# A nanobody against a Prevotellaceae DUF4248 protein

The target is a DUF4248 domain-containing protein from Prevotellaceae.

Target sequence: MFKIKSYGKSELALLMFPKMSNPNTAQDKLLRWIKKDPSFHHRLVSLGSTKDANDYNPLQVRLIVERFGAPGEYE

Starting nanobody, numbered sequentially along the chain: EVQLQASGGGLVQPGGSLRLSCAASGISVSTYIVSWYRQAPGKQREVVATIDWDGLTLYQDSVEGRFTISRDMAKNTVYLQMNSLKPEDTAVYFCNAWTVSALKRDYWGQGTQVTVSS

Predicted complex (target, then binder):
């Protein structure tokens, strides 16, 4: 069950792309999806904390899943 | 037309409290991401607190535990409760709203001055 909380960037990407196994490749794909819309990328960055460069915070996660859909049903 | 009206600023002593209000018209705060920003003299504007459409909150590290963002849906108003105020909180405070369906458009309120000094 997918929950809105903080996730590692590669962790979230692997959840969103479940057929991928390489965390770096998955993270790069998610970043490419984010960057396709520069306005979305700017909003996502504006919500970011300098405290945790490797994670998305809960607001960033919510924005990502609102835009792209939550990771598929896991049950 | 969308309007955001910020109010509630003032002069307080260190350790005091203030509650800022951002009354919205033309949008519903329940479907927007609403943030409080502040700008001190000679500094860049910075985000202080944010509340999203579902009530999830995020705070700048320097204010977490002291400031609380909240909203009143009946009054279409977002609040910033500021406790344990410090001189470094002195700034003009602004409210800002945007939504995921219109990523390029922000709405900004006029600022309200908060001054913390003995």
């Amino acid at each position: 069950m997918f929950k809105i909380k903080s996730y590692g960037k590669s962790e979230l990407a692997l959840l969103m792309f479940p057929k991928m196994s390489n965390p770096n490749t998955a993270q790069d794909k998610l970043l490419r999806w984010i960057k396709k819309d520069p306005s979305f990328h700017h909003r996502l960055v504006s919500l970011g904390s300098t405290k945790d460069a490797n994670d998305y915070n809960p607001l960033q996660v919510r924005l990502i899943v609102e835009r792209f859909g939550a990771p598929g049903e896991y049950e | 037309e969308v309007q955001l009206q910020a109010s509630g600023g003032g002069l307080v002593q260190p350790g005091g409290s203030l509650r800022l209000s951002c009354a919205a018209s033309g949008i519903s705060v329940s479907t927007y991401i609403v943030s409080w920003y502040r700008q001190a003299p000679g500094k860049q504007r910075e985000v202080v607190a944010t509340i999203d459409w579902d009530g999830l909150t995020l705070y700048q590290d320097s204010v977490e535990g002291r400031f609380t963002i909240s909203r009143d849906m009946a009054k279409n108003t977002v609040y910033l409760q500021m406790n344990s105020l410090k001189p470094e909180d002195t700034a003009v405070y602004f409210c800002n709203a945007w939504t995921v369906s219109a990523l390029k458009r922000d709405y900004w309120g006029q600022g309200t001055q908060v001054t913390v000094s003995s």

Nothing here has been measured: every structure and every outcome is a computed prediction.

## CDR2 and the target's Leu59

The first trial, L56K, is predicted to impair binding severely. In the starting design, binder Leu56 rests against the target's Pro58 and Leu59, whereas the lysine variant yields no reliable model of the complex. A charged side chain is probably a poor partner for this nonpolar patch. The starting design remains the template, the best design so far and the basis for the next swap.

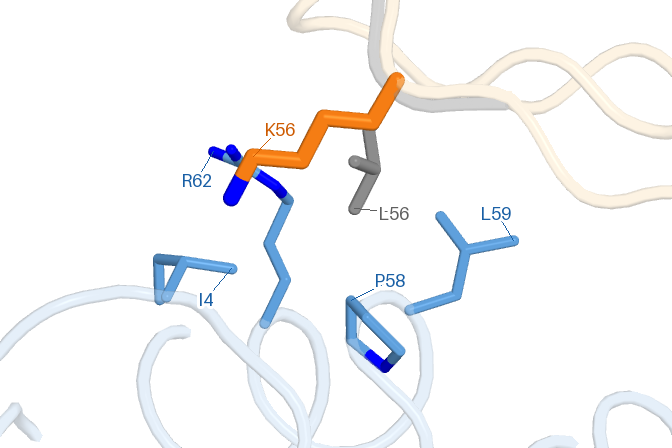
L56K laid onto the earlier design's pose, with the old side chain in gray, the new one in orange and target Ile4, Pro58, Leu59 and Arg62 in blue. These views use one predicted model apiece and draw its polar contacts as dashes; the text follows the consensus of the predictions, so the two can differ.

T50V leaves predicted affinity about the same. Binder Thr50 contacts target Leu59, and valine, which has nearly the same shape, keeps that contact and adds Leu47. The threonine hydroxyl seems dispensable, but the extra contact brings no clear benefit, so the template keeps Thr50.

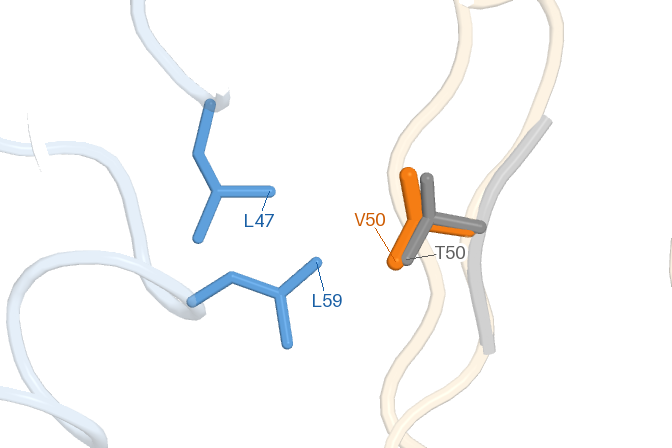
T50V with target Leu47 and Leu59.

## The target's Arg43 and Asn57

D106F is expected to reduce affinity sharply. Asp106, in CDR3, lies against target Arg43 and forms a salt bridge with it. With phenylalanine, the binder cannot be placed with confidence. The ring may be too bulky here, and it cannot accept a conventional hydrogen bond from the arginine.

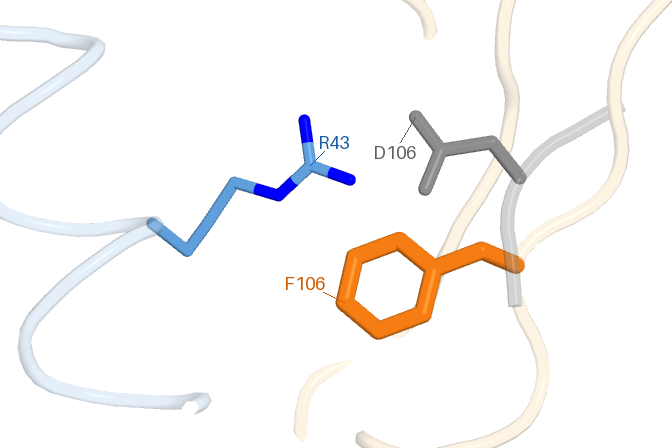
D106F with target Arg43.

L58T makes little difference to predicted binding. Leu58, in CDR2, touches target Asn57 and Leu59, while the shorter threonine retains only Leu59. Elsewhere, binder Thr50 gains contact with target Leu47 and binder Val100 with target Glu66, as binder Lys104 leaves target Ser39. A large hydrophobic residue appears unnecessary at position 58, though the swap is not kept.

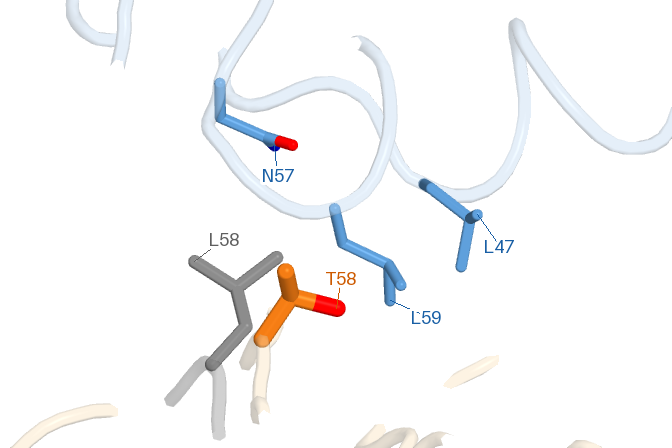
L58T with target Leu47, Asn57 and Leu59.

The predicted effect of D106S is roughly neutral. Serine replaces the salt bridge to target Arg43 with a hydrogen bond, and binder Lys104 loses touch with target Ser39. Together with D106F, this suggests that a small polar partner for the arginine matters more than a negative charge. Asp106 stays.

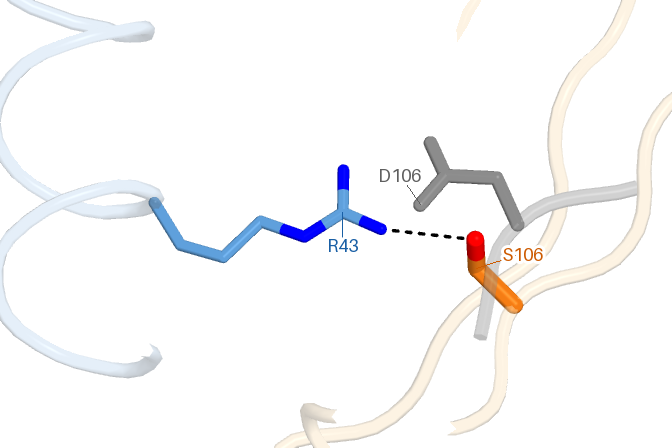
D106S with target Arg43.

## Around the target's Arg62 and Arg43

D54K is predicted to improve binding. Asp54, in CDR2, both touches target Arg62 and forms a salt bridge with it. Lysine still lies along the arginine but brings a like charge close to it, which would normally be a penalty. Binder Asp52, already paired with Arg62 by charge, now also packs against it. Perhaps one aspartate is enough, although the contacts do not really explain the gain. The D54K variant becomes the template.

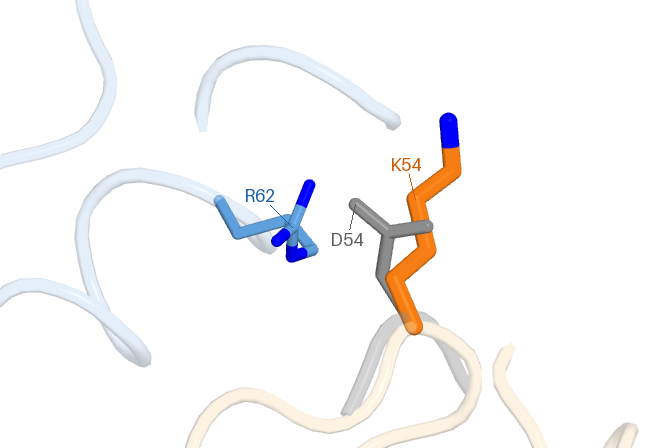
D54K with target Arg62.

W98E is predicted to destabilize the complex greatly. Trp98, in CDR3, spreads its ring against target Arg43 and Leu63, and the glutamate variant has no dependable pose. Glutamate could in principle pair with the arginine, but it likely cannot replace a broad surface that suits both the arginine and the leucine.

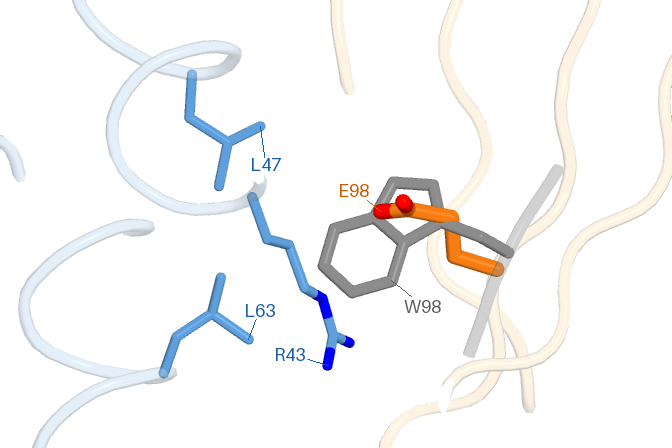
W98E with target Arg43, Leu47 and Leu63.

L103F is inferior to the template by the score. Leu103, in CDR3, contacts target Phe40 and makes a backbone hydrogen bond to target Arg43. Phenylalanine keeps both and extends its packing to the target's Asp37, Ser39, Arg43 and Arg67. Binder Val100 also gains target Leu63 and Glu66, and binder Lys104 forms a salt bridge with target Asp37, while binder Trp53 loses target Leu63. More contacts need not mean a better fit: the ring may crowd this partly polar site. The swap is dropped.

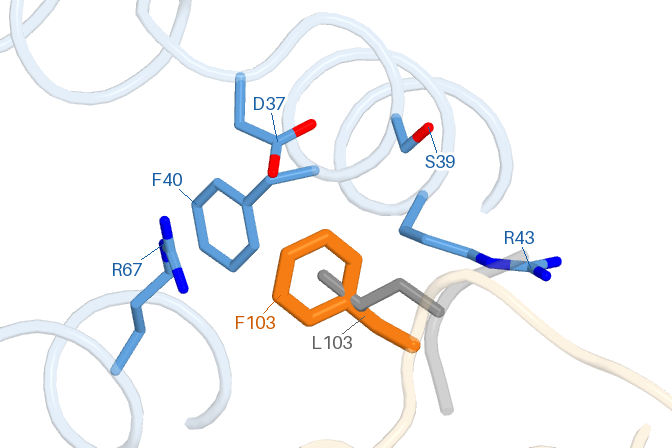
L103F with target Asp37, Ser39, Phe40, Arg43 and Arg67.

## CDR2 between the target's Leu47 and Leu59

For T50A, the predicted effect is negative. Where binder Thr50 sits against target Leu59, alanine only grazes Leu47 and Leu59. Binder Leu58 picks up target Leu47, but the salt bridge from framework Asp61 to target Lys51 disappears, as does the contact from binder Lys104 to target Ser39. Since valine is tolerated, position 50 probably needs enough volume to reach the leucine, with or without a hydroxyl.

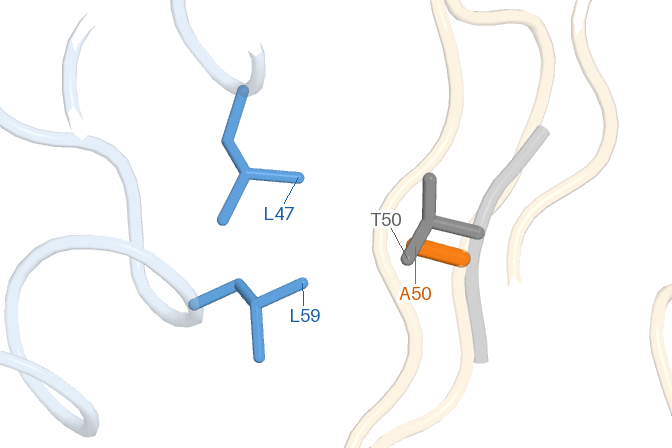
T50A with target Leu47 and Leu59.

L58N is expected to enhance affinity. In the current template, binder Leu58 leans on target Asn57. Asparagine instead forms a hydrogen bond with target Ser49 and packs against Leu59. Binder Trp98 gains target Leu47, while binder Asp52 and Trp53 lose their packing with target Arg62 and Leu63, respectively. Threonine brings no gain here, so polarity alone seems insufficient, and the longer amide may be better placed to reach polar partners. The template is now D54K/L58N.

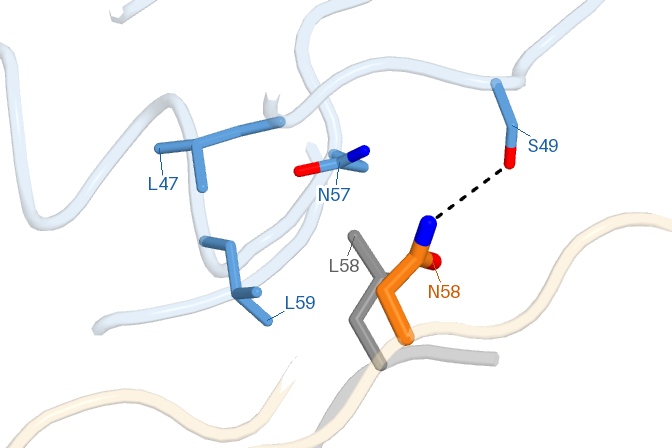
L58N with target Leu47, Ser49, Asn57 and Leu59.

## The target helices bearing Phe40 and Arg62

L103V is predicted to stabilize the complex. Binder Leu103 now contacts target Ser39, Phe40 and Arg43, and valine keeps all of this packing but gives up the backbone hydrogen bond to Arg43. The framework joins in, with Tyr37 hydrogen bonding to target Arg43 and Val47 meeting target Ser46. Binder Asp52 gains contact with target Leu59, while binder Trp98 loses target Leu47 and binder Asp106 no longer packs against Arg43. Given the result with phenylalanine, a compact side chain may let the binder settle more comfortably. The template becomes D54K/L58N/L103V.

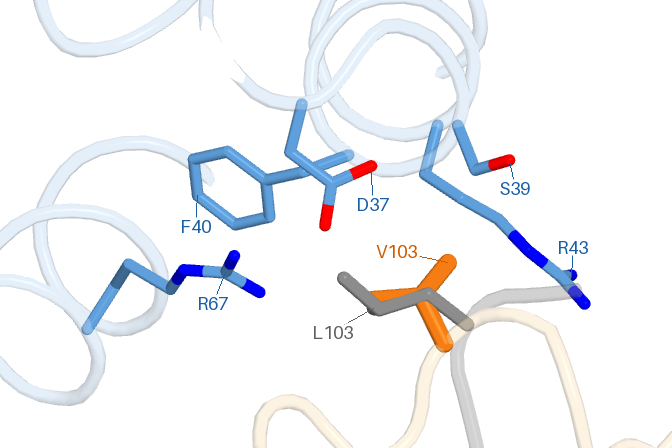
L103V with target Asp37, Ser39, Phe40, Arg43 and Arg67.

With D52W, the predicted effect is strongly negative. Asp52, in CDR2, touches target Leu59 and forms a salt bridge with target Arg62, and the tryptophan variant produces no trustworthy pose. Either the added bulk or the lost charge could be responsible. With Lys54 in the template, this swap removes the remaining salt bridge to Arg62.

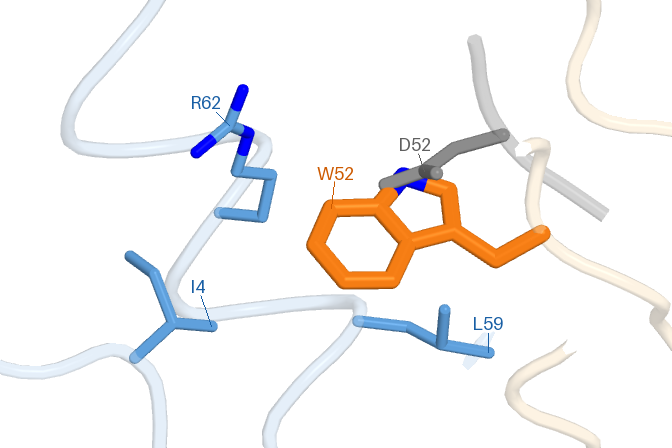
D52W with target Ile4, Leu59 and Arg62.

## CDR1 and the middle of CDR3

S28T has essentially no effect on predicted affinity. Neither serine nor threonine at this CDR1 position makes a lasting contact with the target, so the added methyl group presumably has nothing to engage. Ser28 is retained.

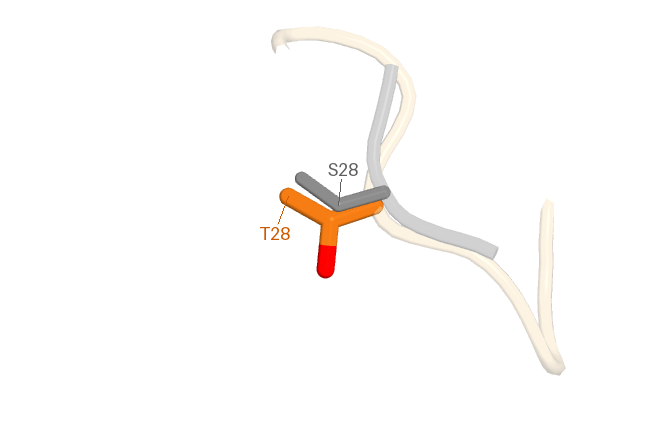
S28T, with no target residue near enough to be drawn.

V100A is predicted to impair binding. Val100, in CDR3, nestles against target Leu63, Glu66 and Arg67, and its backbone forms a hydrogen bond with Arg67. Alanine preserves that bond but loses the packing, which suggests that the valine side chain makes a contribution of its own.

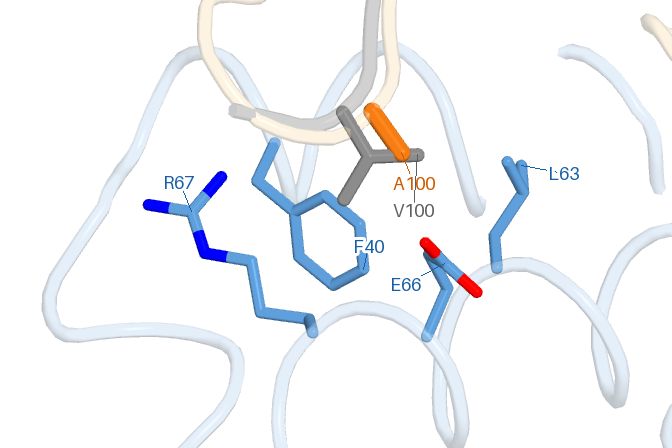
V100A with target Phe40, Leu63, Glu66 and Arg67.

K104I is expected to reduce affinity. Lys104, in CDR3, lies against target Ser39, whereas isoleucine only brushes Asp37 and Ser39. The hydrogen bond from binder Tyr37 to target Arg43 is also lost. A long, flexible, charged residue may suit this polar spot better than a branched hydrophobic one, and Lys104 stays.

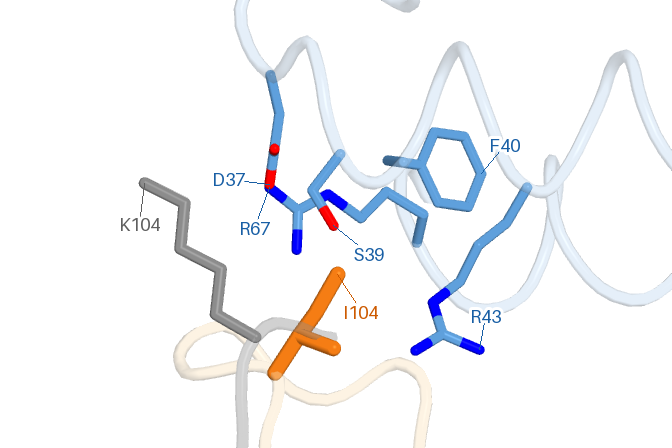
K104I, with the old binder laid onto the new pose, beside target Asp37, Ser39, Phe40, Arg43 and Arg67.

I33E is predicted to destabilize the complex severely. Ile33, in CDR1, makes only slight contact with target Leu63, yet the glutamate variant gives no confident model of the complex. So light a contact does not explain the loss. One possibility is that glutamate buries a charge near the target's leucines.

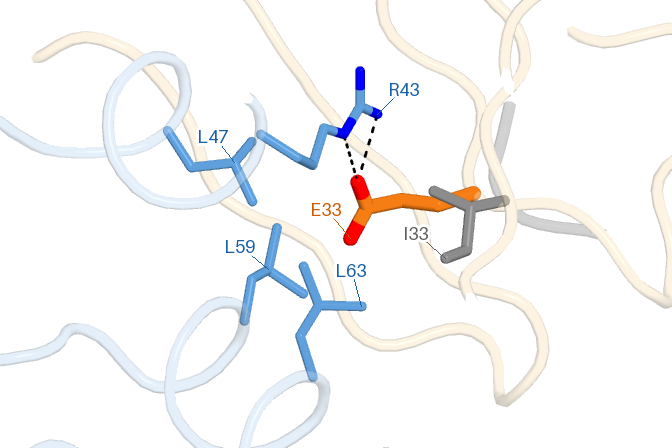
I33E with target Arg43, Leu47, Leu59 and Leu63.

## The interface as a whole

The best design is D54K/L58N/L103V. It is far superior to the starting nanobody by the score, and its interface is modelled with confidence.

Final sequence: EVQLQASGGGLVQPGGSLRLSCAASGISVSTYIVSWYRQAPGKQREVVATIDWKGLTNYQDSVEGRFTISRDMAKNTVYLQMNSLKPEDTAVYFCNAWTVSAVKRDYWGQGTQVTVSS

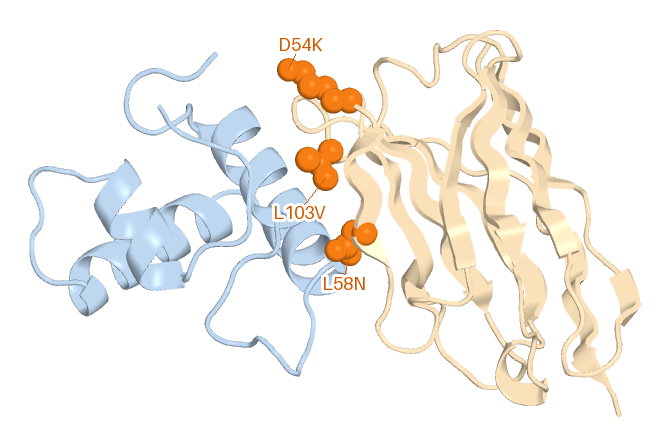
The whole final complex, with the target in pale blue, the binder in pale orange and the side chains that differ from the start as orange spheres.

The predictions favor nonpolar cover for the target's Pro58, Leu59 and Leu63. The binder supplies it through Leu56, Trp98 and Val100, together with a threonine or valine at position 50. Charged replacements at positions 33, 56 and 98 fare very badly, and trimming position 50 or 100 to alanine also carries a predicted cost.

Around that cover, the models favor well-placed polar partners. In the final complex, target Arg43 forms a salt bridge with binder Asp106, where serine also serves, and hydrogen bonds with binder Tyr37 and Asn96. Target Arg62 pairs with binder Asp52 and lies against binder Trp53 and Lys54, the lysine being preferred to a second aspartate. Binder Asn58 ends up hydrogen bonded to target Asn57 and the backbone of target Leu47, while binder Asp61 engages target Ser49.

Beside the target's Ser39 and Phe40, the predictions favor a compact valine at binder position 103 and lysine over isoleucine at 104. They argue against the large aromatic residues tried at positions 52, 103 and 106, even where a ring adds contacts.